# Reading a minibinder interface, one mutation at a time

A glutamate stood out among the leucines and valines of one target helix, a negative charge at the edge of an oily surface. It belonged to a bacterial phosphomevalonate dehydratase small subunit-like domain-containing protein, paired here with a 67-residue, three-helix minibinder.

Target sequence: MDVVNRPPGDGSTRPGPTRVVQGRVLVAGEGRGPLLSLTHPISFWGGVDPVRGTIVDPRHPQHGRSIKGTVLMVPTAVGSSSSSAIMLELLREGTAPAAILMGKADAILALGAVVGSELGYEPIPIVEVPAEQLADLFDGVLIEVDRDGVVRINE

Starting binder sequence: NLPKKFQDLKADDAVKLIKEVVKYLRPDIEYLRKNEPSMSEEEAQKEGQRIGQKGVEYAVKKIAEAN

Predicted complex (target, then binder):
Amino acid sequence: MDVVNRPPGDGSTRPGPTRVVQGRVLVAGEGRGPLLSLTHPISFWGGVDPVRGTIVDPRHPQHGRSIKGTVLMVPTAVGSSSSSAIMLELLREGTAPAAILMGKADAILALGAVVGSELGYEPIPIVEVPAEQLADLFDGVLIEVDRDGVVRINE
Amino acid sequence: NLPKKFQDLKADDAVKLIKEVVKYLRPDIEYLRKNEPSMSEEEAQKEGQRIGQKGVEYAVKKIAEAN
């Protein structure tokens, strides 16, 4: 394999992230994936199919998009008491995002993830990040989130 | 429907609330974890949903008492 020799950024031998943001940890975990930034509020209850990991609310502009394995940016979630059950099922089915970034903390989604972790499912990080700090990013940008809520963006 | 105060929790308060709720749910979580291999997939899924609902109900009660 040809070696990609690039200047180090954050102490690695590869190009470092172009941006680093410190978020507020709601659920500790590690995750990386392409950014999917939701353009509209979503209720996980009724708006997300946990078996497929897809947006199924027909009124949502991103209907049909997969959230599986993404770093999902949720600016605002529409709270529902049943959303914790959907989060739990996403983890059980293996269709969850790799990480969730929230513009506004949602304790119901976070509770579902913590319960899943306690049951032995692999945890995903859930981190609060003000949406304006990520507003200029394009979907598909590779993002890495660590256990301390550090968000590393590879533009 | 969730109380308005629940939806406006700051991250620090949400984390504290989640820790209390998980502590409350611990016996149910441990029971499910230990017995899941002897349950059907449908039974385990329903029990997980019940635990989640129980947790949300407790969380709502705790927020109401803080007022």

All structures and effects on binding described here came from computation, and none from experiment. Each variant was compared with the baseline, the best design up to that point, beginning with the starting binder.

## 1. R26F

Binder R26, on helix 2, formed a salt bridge with that glutamate, target E118. The R26F variant looked like a far worse binder than the baseline in the prediction, and was dropped. No reliable bound structure emerged. Phenylalanine has no charge to offer a carboxylate, so losing the bridge was the likely cause.

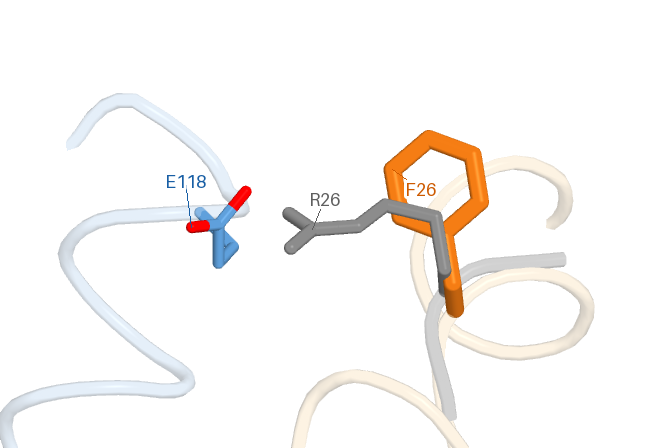
R26F is shown near target E118, with the old side chain in gray, the new one in orange and the target residue in blue. Dashes in these pictures mark polar contacts in a single prediction; the description keeps to bonds found in a majority of the models.

## 2. L25W

Binder L25, also on helix 2, only grazed target V115. After L25W, the binder was predicted to bind far more loosely, so leucine stayed. The variant's placement was uncertain, but the bulky indole may not have fitted. A light contact need not mean spare room.

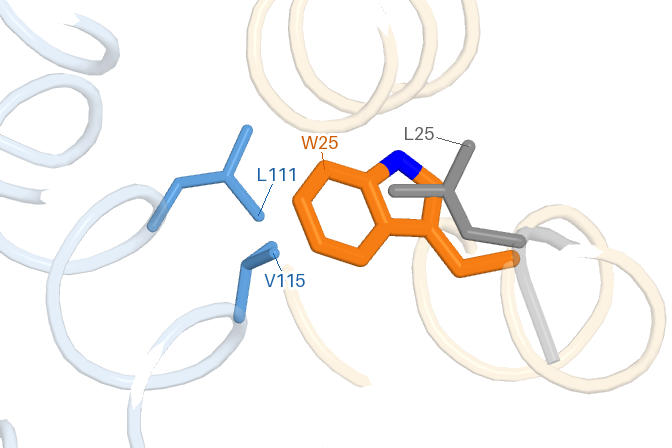
L25W is shown with target L111 and V115, the variant overlaid on the earlier design's pose.

## 3. E41L

On helix 3, binder E41 made a salt bridge with target R92. The E41L variant, set against the baseline, was a weaker binder in the model and was discarded. Leucine merely brushed target E93, probably a poor exchange for a charge pair.

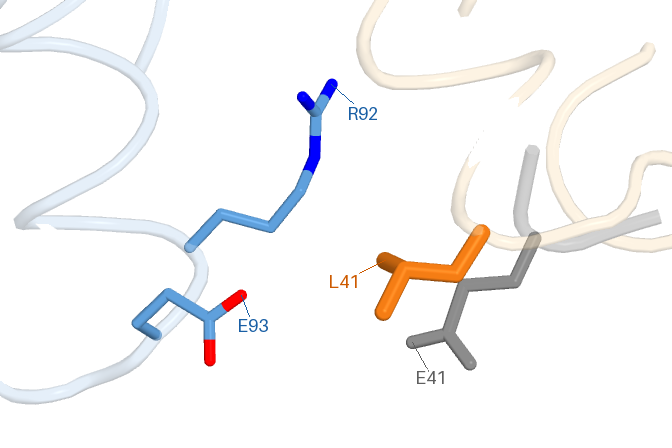
E41L is shown with target R92 and E93.

## 4. R33Y

Binder R33, late in helix 2, rested against target L119. The prediction classed the R33Y mutant as strongly affinity-reducing, and it was not kept. There was no trustworthy complex to inspect, though a rigid aromatic ring may fit here less easily than a flexible chain.

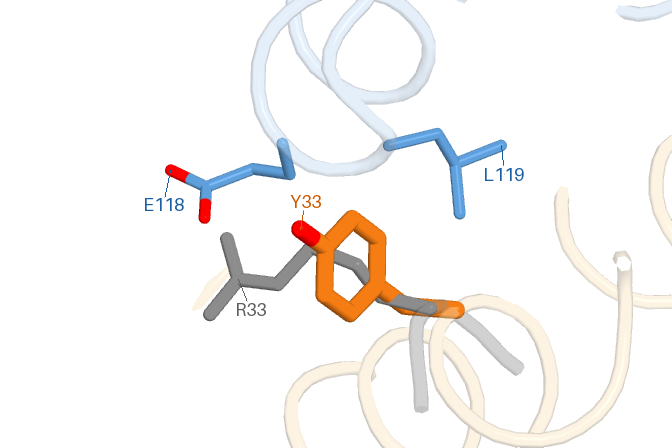
R33Y is shown with target E118 and L119.

## 5. E41W

E41W replaced the binder's salt-bridge partner for target R92 with tryptophan. Adding it was expected to make binding weaker, so glutamate remained. The bound arrangement was unresolved. Since leucine had also fallen short, the missing negative charge was the simplest shared explanation.

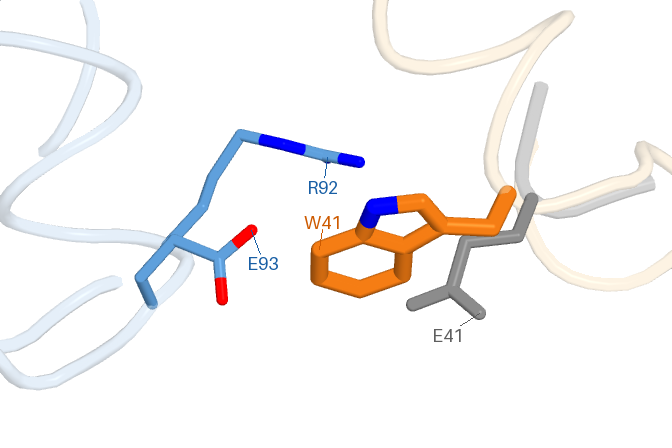
E41W is shown with target R92 and E93.

## 6. D12Y

Binder D12, early in helix 2, formed a salt bridge with R24 on a target strand. Relative to the baseline, D12Y made the computed interaction far weaker, and it was rejected. The variant could not be placed with confidence. Tyrosine can form hydrogen bonds, but presumably could not replace aspartate's charge.

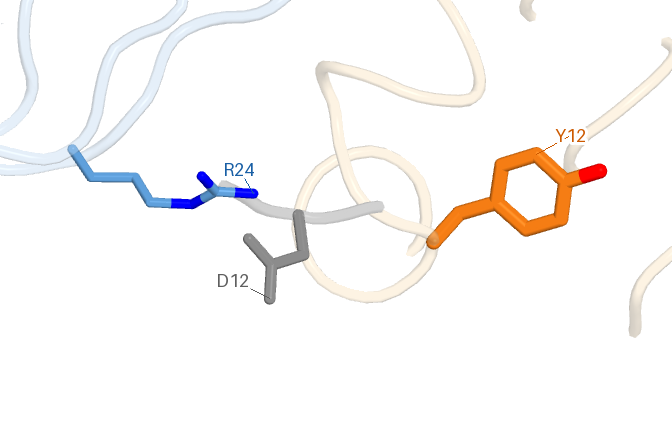
D12Y is shown with target R24, the variant overlaid on the earlier design's pose.

## 7. Q45R

Binder Q45, on helix 3, lay against target E89. In the prediction, the Q45R variant looked like a far better binder, and it became the baseline. Arginine touched the same residue, so the contacts alone did not explain the gain. A positive charge near the glutamate plausibly helped, although no salt bridge was seen.

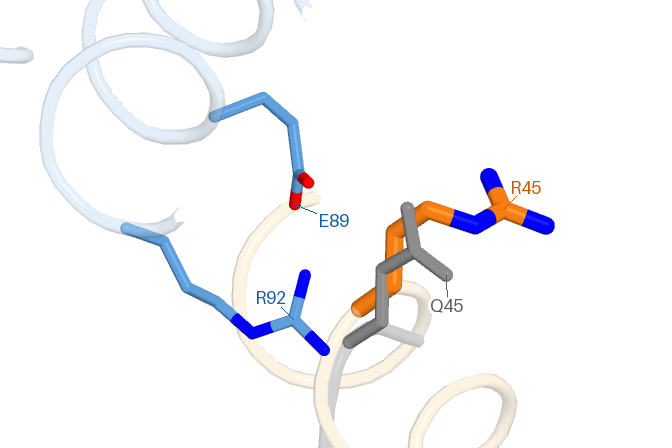
Q45R is shown with target E89 and R92.

## 8. G52M

Binder G52, on helix 3, scarcely reached target S84. After G52M, the binder was predicted to bind far more tightly, and the mutation joined Q45R in the baseline. Methionine nestled against target S84, A85, L88, L111, G112 and V115, while binder Q49 lost contact with target A85.

Glycine has no side chain and had probably left a hollow between two target helices unfilled. Methionine is long, nonpolar and flexible, well suited to following such a hollow and shielding it from water. It also favors a helix more than glycine does.

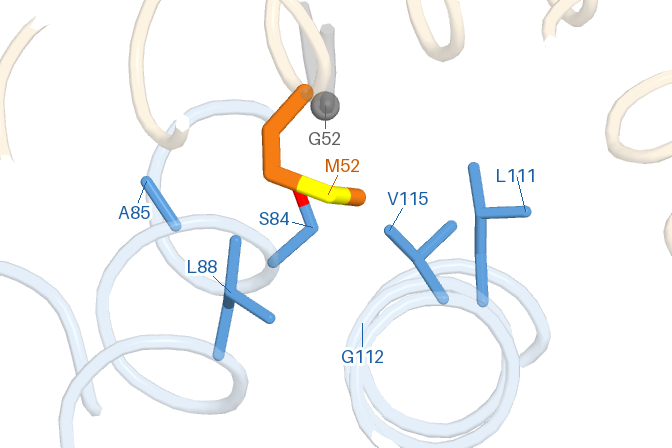
G52M is shown with target S84, A85, L88, L111, G112 and V115.

## 9. G48F

One helical turn away, binder G48 made only glancing contact with target L88. Set against the baseline, the G48F variant was modelled as a roughly equivalent binder and was not adopted. The ring met target A85, L88, E89, R92 and Y121, and binder E36, M39 and A44 gained contacts with target R92. However, binder V22 lost target V114, and binder I29 lost target V115 and L119. The gains and losses may have cancelled, which is why the whole interface deserves inspection after a mutation.

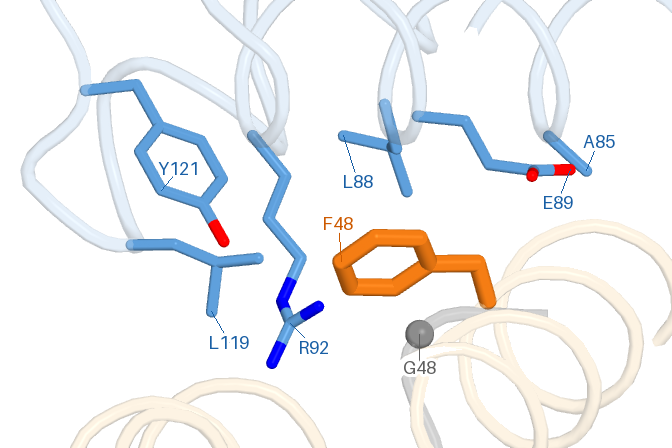
G48F is shown with target A85, L88, E89, R92, L119 and Y121.

## 10. P3Y

Binder P3, on helix 1, had no consistent contact with the target. The P3Y mutant was computed to be affinity-enhancing, making the baseline P3Y/Q45R/G52M. Tyrosine settled against target S81, binder F6 reached target L111, and binder Q7 gained a hydrogen bond and packing with target D106. Meanwhile, binder V22 lost target V114, and binder V56 lost target S81 and I108. The benefit may have come from the new ring, from helix 1 reseating without proline's backbone constraint, or from both.

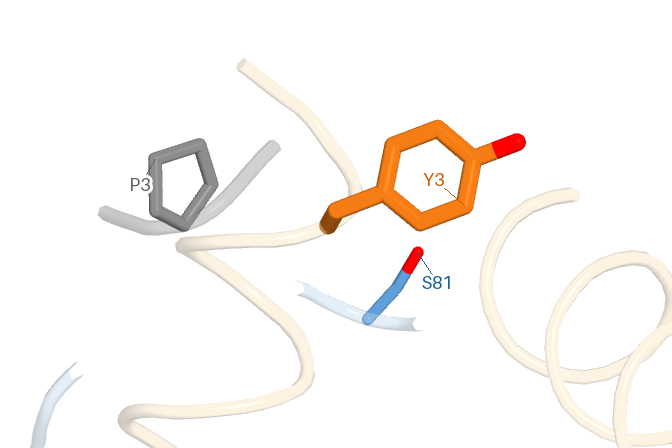
P3Y is shown with target S81, the old binder overlaid on the new pose.

## 11. I51T

Binder I51, on helix 3, just skimmed target V115. Adding I51T was expected to leave binding about the same, and the baseline stood. Threonine made no lasting target contact, while binder A44 picked up target R92. The isoleucine's light touch had probably contributed little.

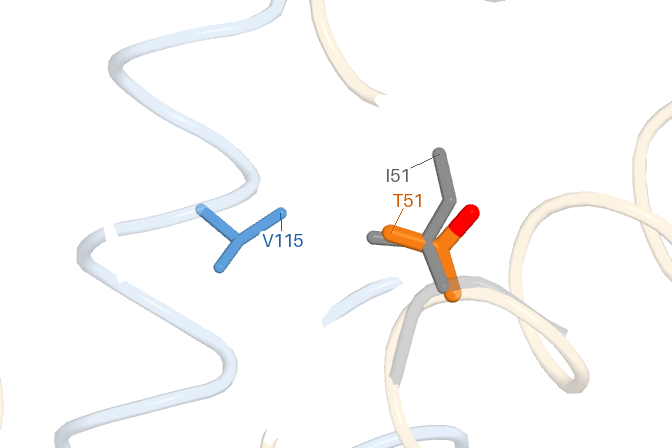
I51T is shown with target V115.

## 12. L17A

Binder L17, on helix 2, had no regular partner on the target. Relative to the baseline, L17A made the modelled interaction neither clearly stronger nor weaker, and it was left out. Alanine also stayed clear of the target, consistent with a position outside the interface.

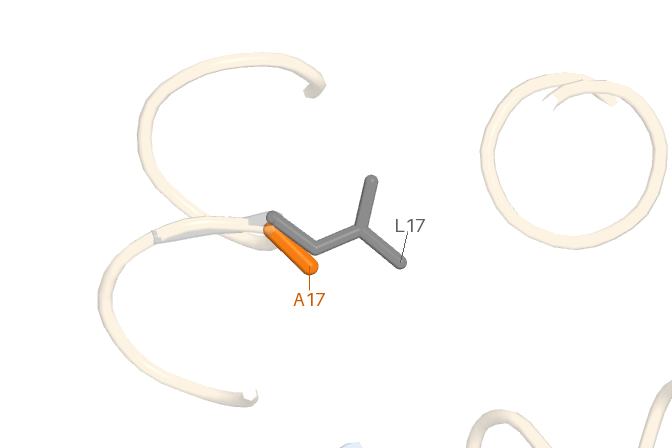
L17A is shown with no target residue near enough to draw.

## 13. R33L

In this baseline, binder R33 touched target L119 and also donated a hydrogen bond to the backbone of target E118. The R33L variant looked like neither a better nor a worse binder in the prediction, so arginine stayed. Leucine kept the L119 contact without the hydrogen bond, suggesting that the bond was dispensable.

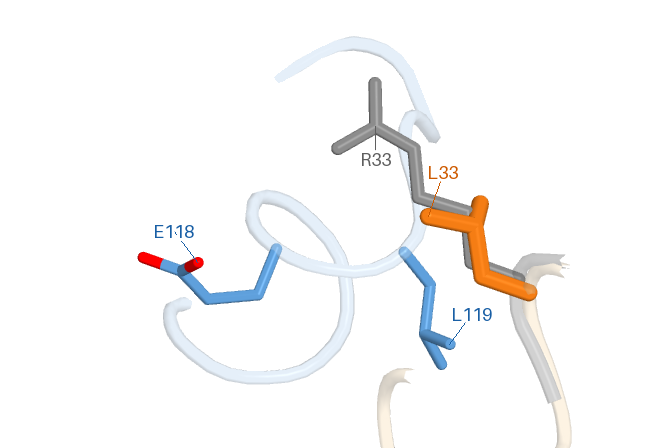
R33L is shown with target E118 and L119.

## 14. R33K

R33K exchanged the same binder arginine, beside target E118 and L119, for another positive residue. After this mutation, the binder was predicted to bind much as before, and the baseline was unchanged. Lysine likewise kept only the L119 contact. Aliphatic packing seemed sufficient, charged or not. Tyrosine's poor showing may therefore have reflected shape, though it was tested on an earlier baseline.

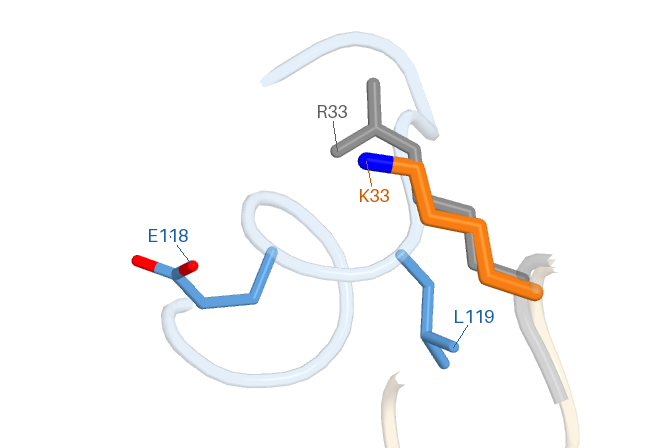
R33K is shown with target E118 and L119.

## 15. R45W

Binder R45 leaned on target E89. Set against the baseline, the R45W variant was a weaker binder in the model and was dropped. Tryptophan spread across target L88, E89, R92 and Y121. Elsewhere, binder Y3, Q7 and V56 gained contacts with target S80, K104 and S81, respectively. But binder F6 lost target A107 and L111, and binder Q7 lost its hydrogen bond to target D106. Broader local contact apparently could not repay the lost charge and the disturbance to helix 1.

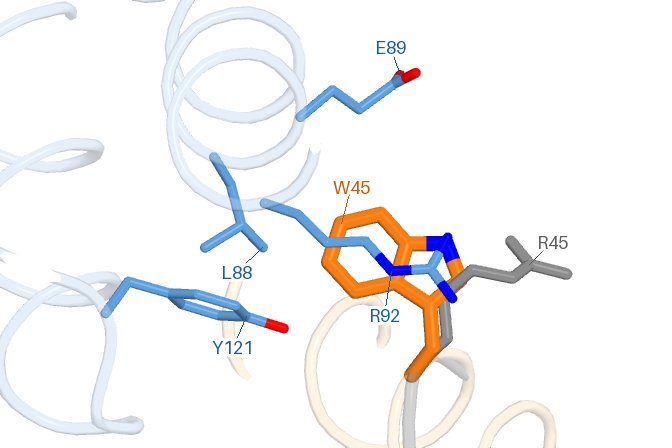
R45W is shown with target L88, E89, R92 and Y121, the old binder overlaid on the new pose.

## 16. I29M

Binder I29, on helix 2, sat against target V115, E118 and L119. The prediction classed I29M as affinity-neutral, and it was not carried forward. Methionine kept those partners, and binder V22 regained target V114. One nonpolar chain seemed to substitute for another.

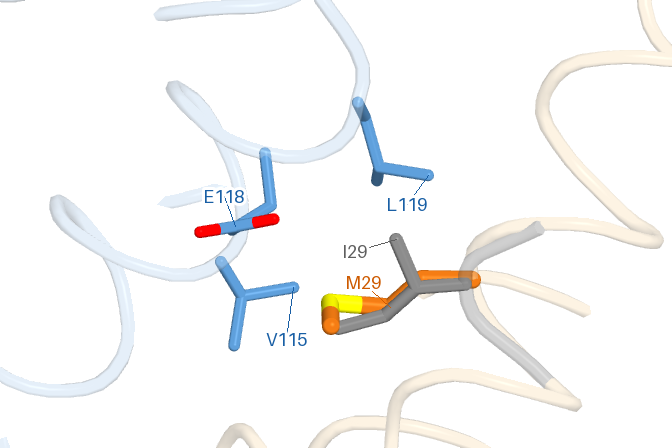
I29M is shown with target V115, E118 and L119.

## 17. I29V

I29V shortened the same binder side chain, which touched target V115, E118 and L119. Adding it was expected to make little difference to binding, so isoleucine remained. Valine lost V115, while binder V22 again reached target V114. The position appeared tolerant of modest changes in size.

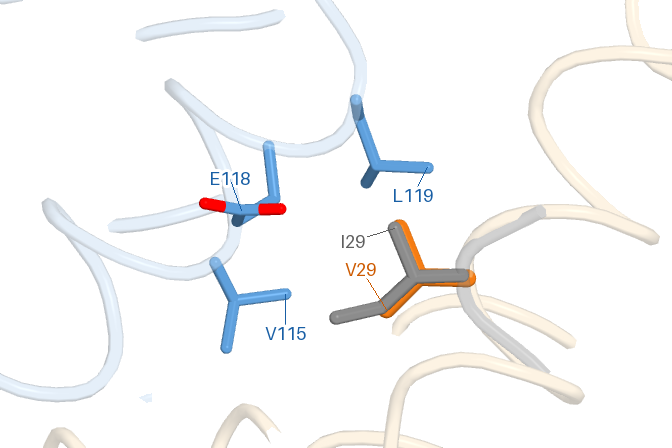
I29V is shown with target V115, E118 and L119.

## 18. I51M

Binder I51 was only in faint contact with target V115. Relative to the baseline, I51M left the computed interaction about as strong, and it was not adopted. Methionine packed more fully against V115. Together with the threonine result, this suggested that the contact mattered little.

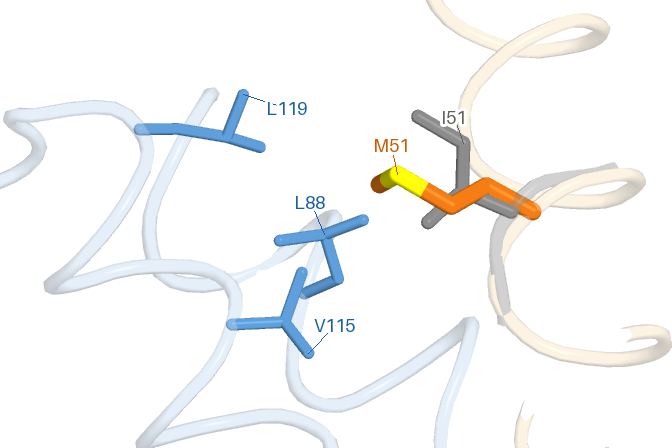
I51M is shown with target L88, V115 and L119.

## What this target wanted from a binder

The best design overall was P3Y/Q45R/G52M, predicted to bind far better than the starting binder, with a confidently modelled interface.

Final binder sequence: NLYKKFQDLKADDAVKLIKEVVKYLRPDIEYLRKNEPSMSEEEARKEGQRIMQKGVEYAVKKIAEAN

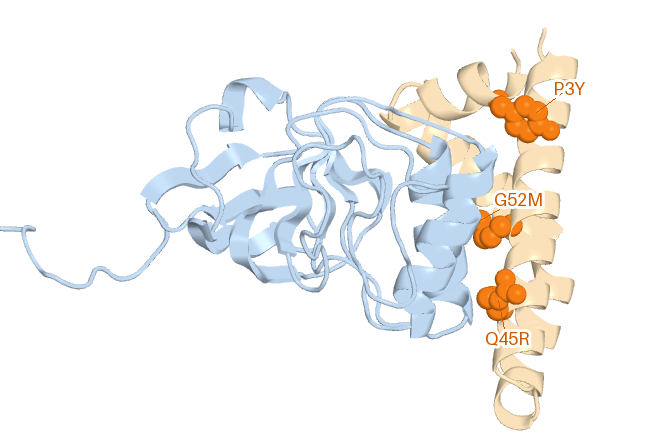
The whole final complex is shown with the target in pale blue, the binder in pale orange and the side chains changed by P3Y/Q45R/G52M as orange spheres.

The predictions favored a nonpolar center, with methionine at binder position 52 reaching between the target helices bearing L88 and L111. Binder F6, I18, V21, I29 and L32 covered the target stretch from A107 to L119, although of these only I29 was varied. Tyrosine was preferred to proline at binder position 3, beside target S81.

Around that center, the predictions favored complementary charges: binder D12 with target R24, binder R26 with target E118, binder E41 with target R92, and binder R45 near target E89. Binder positions 29 and 33 accepted several side chains with aliphatic surface, while the changes tried at 17, 48 and 51 made little difference.

The predictions disfavored replacing those complementary charges with nonpolar or aromatic residues, and placing tryptophan at binder position 25 or tyrosine at 33. Extra contact alone did not ensure better predicted binding, particularly when established contacts were lost elsewhere.